Student: The target is a thioesterase from an unclassified Cupriavidus, with this sequence: MHSTRPTAGPALHIVDVPVRWSDLDADGRVNNVLVLRFAEEARMQWTSVLGTATEVPELMPVVANVGCTFHVPIGYPATLRVSVHCTRIGRSSVDLCFELRDASHPDIHFVTATAVWVWVDKQSGRSAPAPASVRDRCIEALAGREARSEP

The starting minibinder is: VLFGVFAYEFLAALDDGKELKKEGNASVYEVEVRGRTYYVLKVQPDENTMNFFFYSDDDEDLALDYYEEVLRR

In silico complex, binder last:
């Protein structure tokens, strides 16, 4: 039985990121520390497209935690197709999931990464509501995901 | 002080970080990024999965409470 239903629904953003020779460790592998750099690139591009720095200049996103699961080792040269998905939206936080696939062979799934981001007021350091642009996109994506993904 | 460090900067700093404690699948590191001290909790539930939690030194009470909790375990 082959199910193709995605668990995260449509991507919030997709970016292709080349693996650079400087991303390799001494053993010639892209390690788990550096793959999270690709996920952050995709998130930065997404929030840049939304214009969150202009929308809420008094807030900044802070990373609370990240994680990654390696499915297939990343080789070199390669171009990673990074897709960003929302898995949960809170009042001040968003939970994101990142799929890192081979851009030339998208059925090859290298890494699943996760991150939790919290918006804080720069002056007080206290949490603040996530930007409306982020919330609206995440609510829309989660609603579409629920309609498709239930067993 | 504002917490404006990207996740990959914390994780790159682990190579030179000071492992404070290791219990089971969890480790605590002290790292320095851009001249500031931070703490990273690394949890590896299996050989292919790693999770990282980041803590700053800006709140001494919170940092001390967390650090002592990790060391007690």
């Amino acid at each position: 039985m082959h199910s193709t239903r995605p668990t995260a629904g449509p991507a919030l953003h997709i970016v292709d990121v080349p693996v650079r020779w400087s991303d390799l460790d001494a053993d010639g592998r892209v390690n788990n520390v550096l793959v999270l750099r690709f996920a952050e690139e995709a998130r930065m591009q997404w929030t840049s497209v939304l214009g969150t720095a202009t929308e809420v200049p008094e807030l900044m996103p802070v990373v609370a935690n990240v994680g990654c699961t390696f499915h297939v080792p990343i080789g070199y040269p390669a171009t990673l197709r990074v897709s960003v998905h929302c898995t949960r939206i809170g009042r001040s936080s968003v939970d994101l999931c990142f799929e890192l696939r081979d851009a030339s062979h998208p059925d090859i799934h290298f890494v699943t990464a996760t991150a939790v981001w919290v918006w804080v007021d720069k002056q007080s350091g206290r949490s603040a509501p996530a930007p409306a642009s982020v919330r609206d996109r995440c609510i829309e994506a989660l609603a579409g995901r629920e309609a498709r993904s239930e067993p | 002080v504002l917490f404006g460090v990207f996740a990959y900067e914390f994780l790159a700093a682990l190579d030179d970080g000071k492992e404070l404690k290791k219990e089971g699948n969890a480790s605590v590191y002290e790292v320095e990024v851009r001249g500031r001290t931070y703490y990273v909790l690394k949890v590896q539930p299996d050989e292919n999965t790693m999770n990282f939690f980041f803590y700053s030194d800006d709140d001494e009470d919170l940092a001390l409470d967390y650090y002592e909790e990790v060391l007690r375990r």

Tutor: Model-generated interfaces are the basis for every binding effect here, so structures and outcomes alike are computed rather than measured.

Student: What happens with F54T, in the binder's fourth strand?

Tutor: It comes out behind in the prediction. F54 rests against target V63, N65 and V66 and makes a backbone hydrogen bond to A64. With threonine, the model cannot place the binder reliably. Threonine suits strands, but is probably too small to cover this largely nonpolar patch.

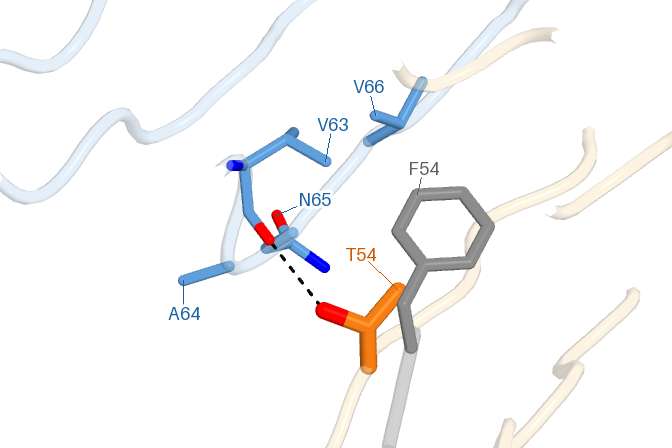
F54T beside target V63, A64, N65 and V66, with the old side chain gray, the new one orange and target residues blue. Only one of the repeated predictions is pictured each time, with dashes for its possible hydrogen bonds; the discussion ignores those that don't recur across predictions.

Student: And F52N, on the same strand?

Tutor: That mutant falls far behind in the prediction. F52 lies against target L36 and V66 and pairs its backbone with V66, whereas the asparagine version has no dependable pose. A small polar amide is likely a poor substitute for a ring between these greasy side chains.

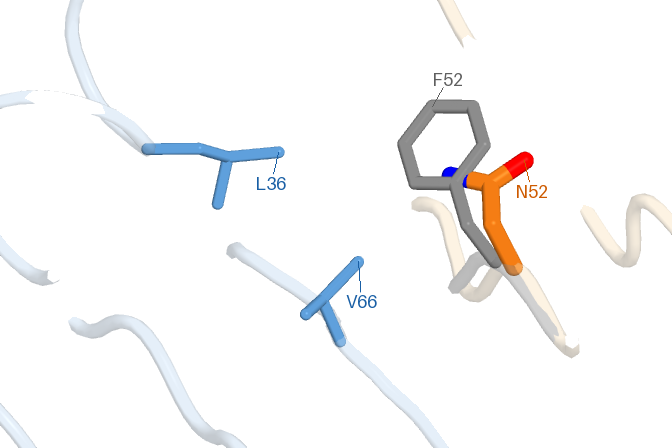
F52N with target L36 and V66.

Student: What about G4F, in the binder's opening loop?

Tutor: The prediction is about level. Glycine only grazes target M60, while phenylalanine settles against it, but binder F52 loses its contact with target L36. The gain and loss may cancel, and the starting design remains the running best.

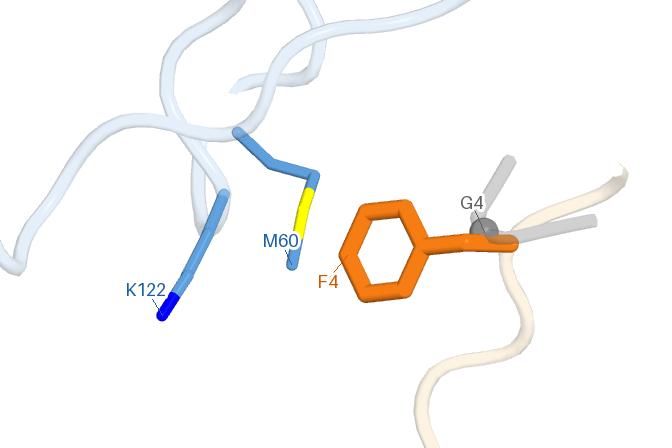
G4F near target M60 and K122.

Student: Next door, what does F3Y do?

Tutor: It comes out roughly even. F3 brushes target M60 and V62, and tyrosine sits more fully against M60. The added hydroxyl finds no hydrogen-bond partner on the target, which may be why little changes.

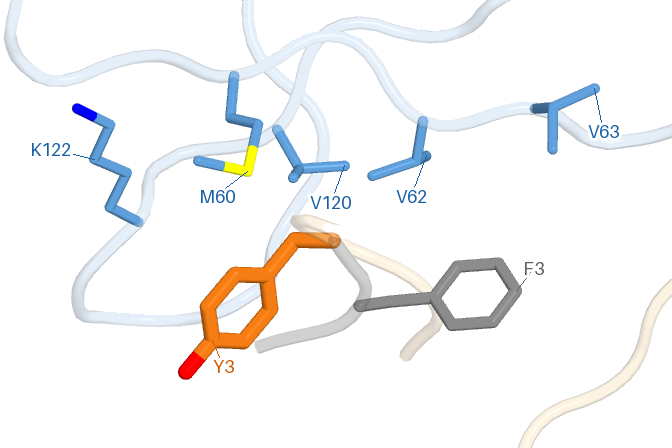
F3Y with target M60, V62, V63, V120 and K122.

Student: How does L2V+L11N fare?

Tutor: The pair comes out behind in the prediction. Binder L2, in the loop, skims target M60 and K122, while L11, in the first helix, leans on target V33 and L36. The mutant's placement is uncertain. I suspect the polar asparagine facing that hydrophobic patch, but the swaps cannot be separated.

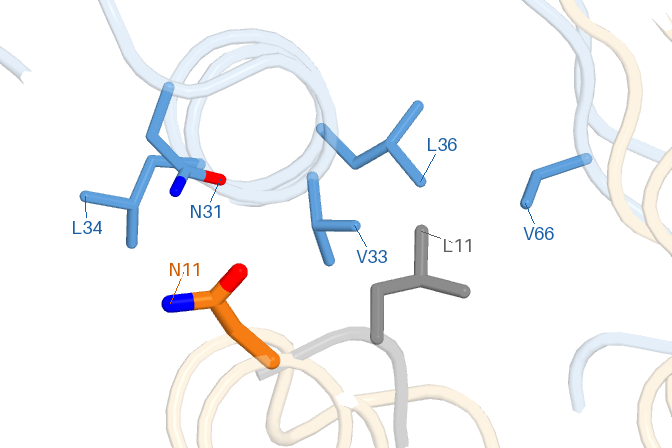
L11N near target N31, V33, L34, L36 and V66.

Student: What about F3L+F52Y?

Tutor: This mutant comes out ahead in the prediction and becomes the running best. Binder L3 makes only light contact with target M60. Y52 keeps the ring's contacts with target L36 and V66 and the backbone bond, and adds a hydrogen bond to N32, which binder M50 stops resting against. A hydroxyl reaching a polar neighbour from a greasy site is a plausible benefit, though this pair alone cannot assign the credit.

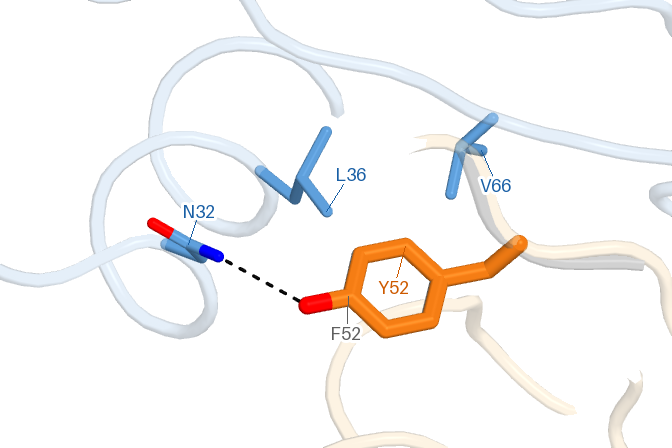
F52Y with target N32, L36 and V66.

Student: From there, what does L3M+N51H give?

Tutor: It ends up about level, so neither swap is kept. Methionine grazes target M60 as leucine did. On the binder's fourth strand, N51 skims target V66, G67 and C68, and histidine skims V66, G67 and T114. Both positions stay peripheral, which fits the outcome.

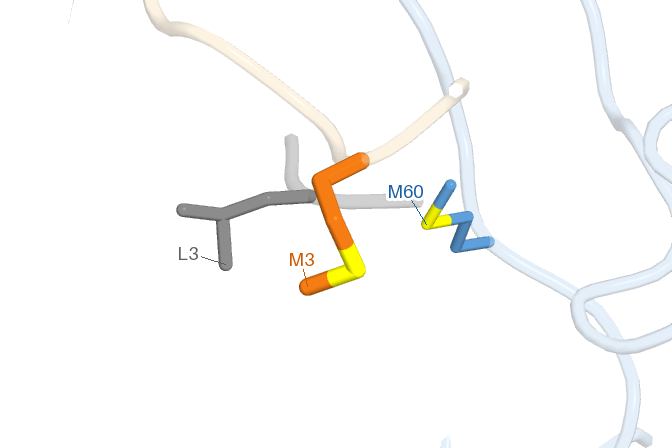
L3M beside target M60.

Student: And G4W in the loop?

Tutor: The prediction puts it behind. Where glycine brushed target M60, tryptophan lies against M44 and P61. Since phenylalanine was tolerated earlier, the larger ring may strain the loop, but the contacts themselves show no cause.

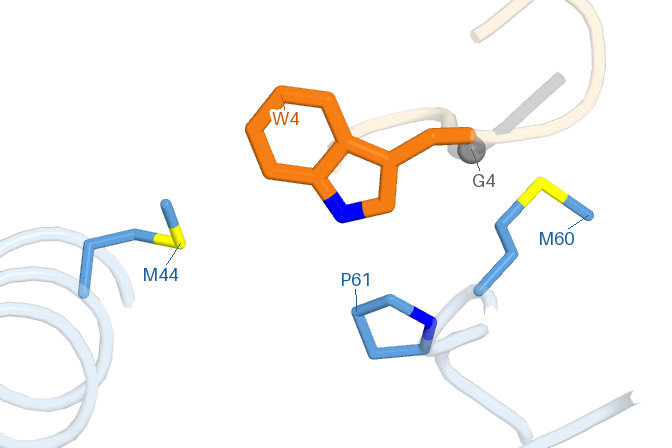
G4W with target M44, M60 and P61.

Student: What happens with T49G, in the fourth strand?

Tutor: It comes out behind in the prediction. Binder T49 hydrogen-bonds to target T69, while glycine makes only glancing contact with C68 and T69. Losing that bond probably matters, and glycine's flexibility may also loosen the strand.

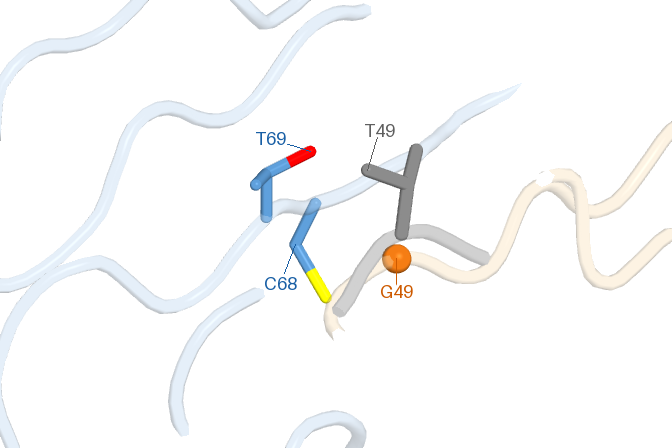
T49G beside target C68 and T69.

Student: How about Y52L?

Tutor: Leucine lands behind in the prediction. It keeps the backbone bond and side-chain contact with target V66, but gives up the N32 hydrogen bond and the L36 contact. Binder Y8 and A12 gain contact with target V33, and binder L11 with N32, apparently without compensating. Hydrophobicity alone seems insufficient at position 52.

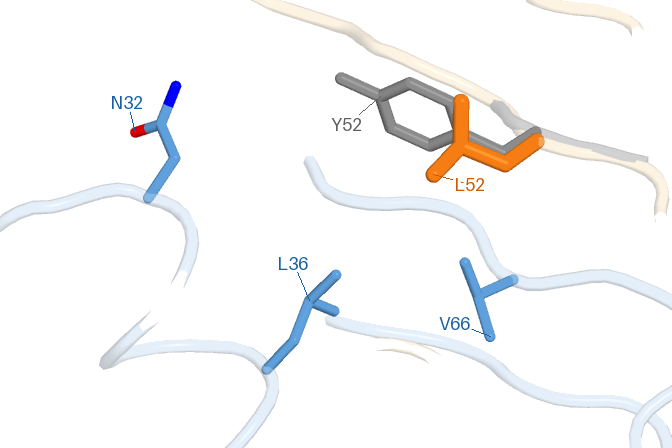
Y52L with target N32, L36 and V66.

Student: What does F10A do in the first helix?

Tutor: This mutant also trails in the prediction. F10 rests on target V63, while alanine has no lasting contact. Binder A7 also loses V63, and binder F6 loses target E40 and M44, although binder Y8 picks up V33. The missing bulk may unsettle this end of the helix.

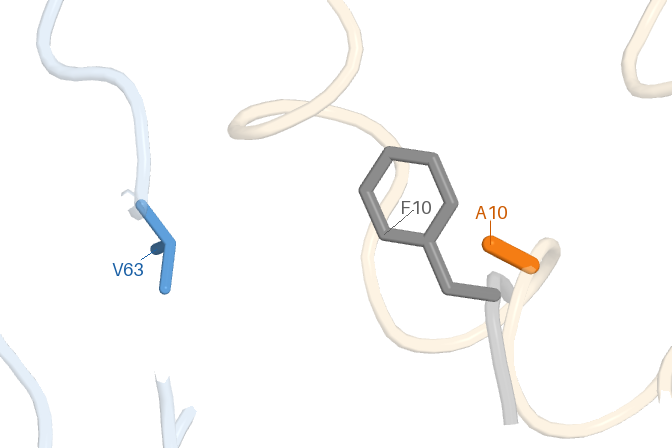
F10A near target V63.

Student: And F10I?

Tutor: It comes out about even, and F10 stays. Isoleucine also loses steady contact with target V63, but the neighbouring contacts survive and binder Y8 gains one with target E40. So hydrophobic bulk that supports the helix may matter more here than touching V63.

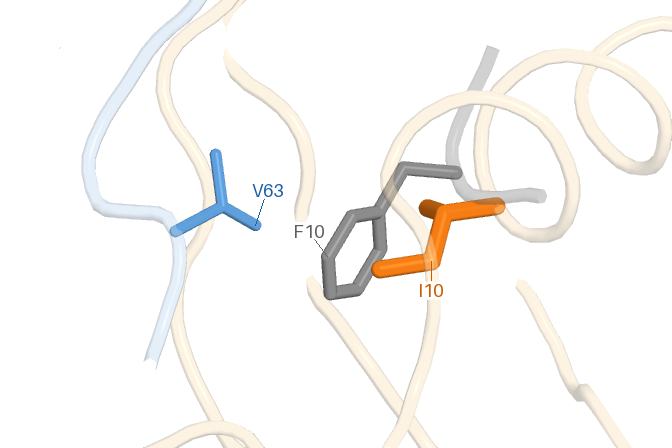
F10I near target V63.

Student: Back on the strand, what about N51G?

Tutor: The prediction places it behind. Binder N51 only skims target V66, G67 and C68, and glycine still skims V66 and G67, so the contacts explain little. As histidine was tolerated alongside L3M, I would infer that glycine makes the strand too flexible.

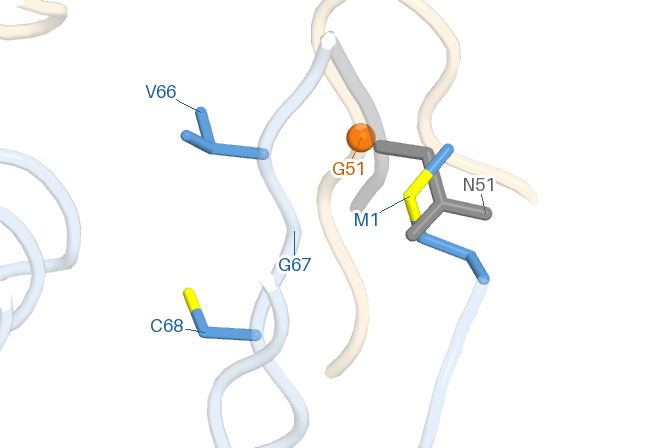
N51G with target M1, V66, G67 and C68.

Student: What is the result for L11V, in the helix?

Tutor: Valine comes out ahead in the prediction, giving a new running best. Like leucine, it sits against target V33 and L36. Binder A12 now reaches V33 too, while binder Y52 loses contact with L36. A shorter side chain that is still nonpolar may let the helix settle closer.

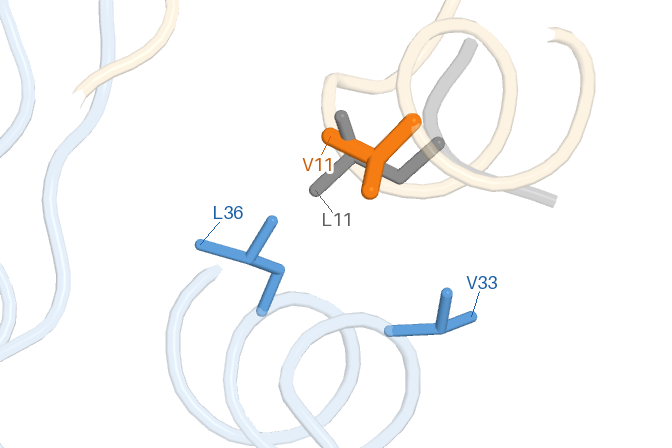
L11V with target V33 and L36.

Student: What if L3F restores the original loop residue?

Tutor: That comes out behind in the prediction. Leucine only grazed target M60, whereas phenylalanine presses against M60, V62, V120 and K122. The extra contact doesn't explain the drop. The result does suggest that leucine contributed to the earlier gain from F3L+F52Y.

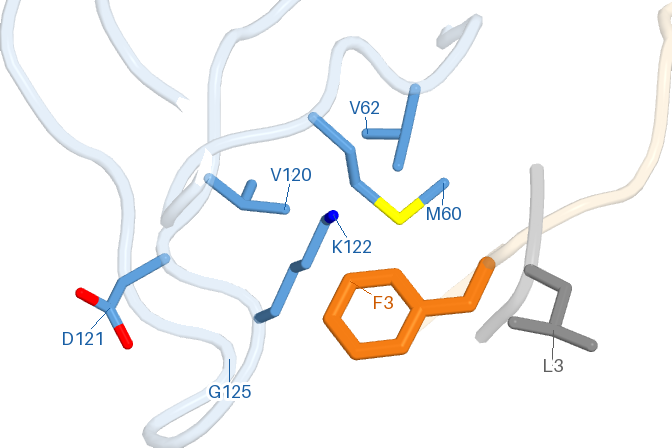
L3F near target M60, V62, V120, D121, K122 and G125, with the old binder laid onto the new pose.

Student: And F6K, just before the helix?

Tutor: It moves ahead in the prediction and becomes the running best. Binder F6 lay against target E40 and M44, and lysine keeps only E40. A positive charge near that glutamate is plausibly favorable, although no salt bridge is evident.

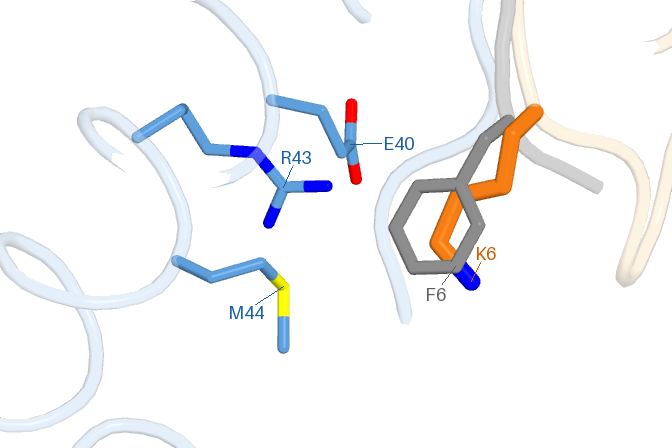
F6K with target E40, R43 and M44.

Student: How does M50W do, in the fourth strand?

Tutor: It comes out far behind in the prediction. Tryptophan keeps methionine's backbone bond to target C68 and adds contact with N32, L36, G67, C68 and F70. Meanwhile the binder's helix loses contacts: A7 with target V66, Y8 with L36, and F10 with V63. The big ring may wedge the helix away.

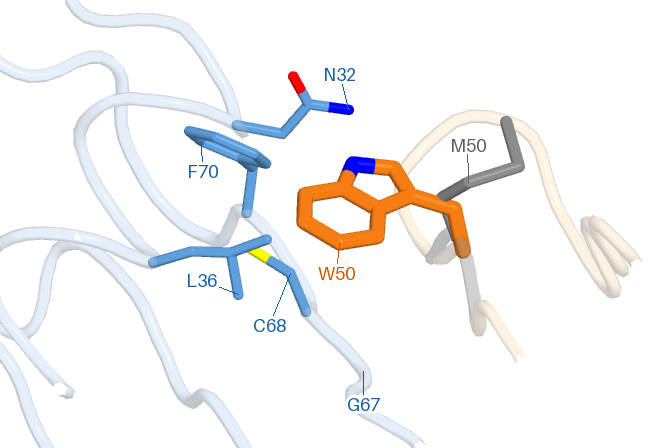
M50W with target N32, L36, G67, C68 and F70.

Student: What about L3I+M50W?

Tutor: Together they fall far behind in the prediction. In the current running best, binder L3 nestles against target M60, V62, V120 and K122, and isoleucine does likewise. W50 keeps the backbone bond to target C68 and rests on F70. These contacts don't explain the loss, but M50W alone also falls far behind, making it the likely cause.

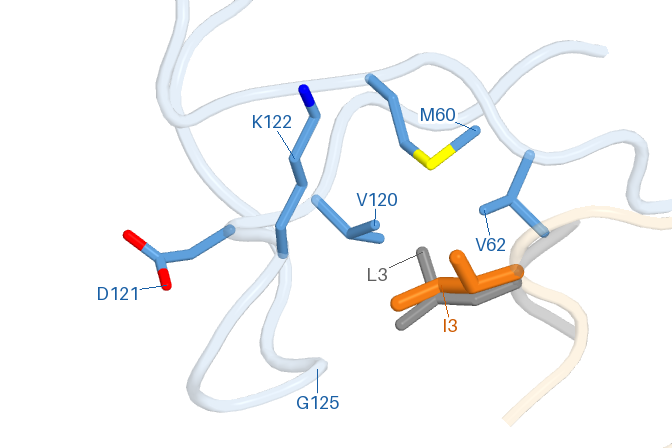
L3I near target M60, V62, V120, D121, K122 and G125.

Student: Which design is best overall?

Tutor: The one carrying F3L+F6K+L11V+F52Y. It comes out far ahead of the start in the prediction, with a confidently modelled interface. Its sequence is: VLLGVKAYEFVAALDDGKELKKEGNASVYEVEVRGRTYYVLKVQPDENTMNYFFYSDDDEDLALDYYEEVLRR

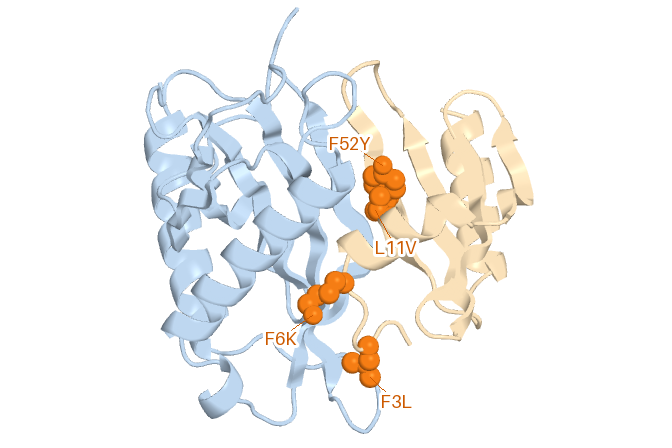
The final complex, with the target pale blue, the binder pale orange and the side chains that differ from the start as orange spheres.

Student: So what does this target want from a binder?

Tutor: The predictions favor a strand paired alongside the target's own, with backbone bonds from binder N48, M50, Y52 and F54 to target F70, C68, V66 and A64. On that binder strand they favor aromatic rings at 52 and 54, with tyrosine at 52 reaching target N32, threonine at 49 bonding to target T69, and methionine over tryptophan at 50.

In the binder's helix, A7 covers target V63 and V66, and Y8 lies against target L36, R37 and E40. The predictions favor hydrophobic bulk at 10 and a compact valine at 11, facing target V33 and L36. In the binder's loop, they favor leucine over phenylalanine at 3, by target M60, and lysine at 6, beside target E40.

They disfavor small polar replacements for the strand's rings, glycine at 49 or 51, alanine at 10, and tryptophan at 4 or 50. A side chain that touches more of this target does not necessarily improve predicted binding.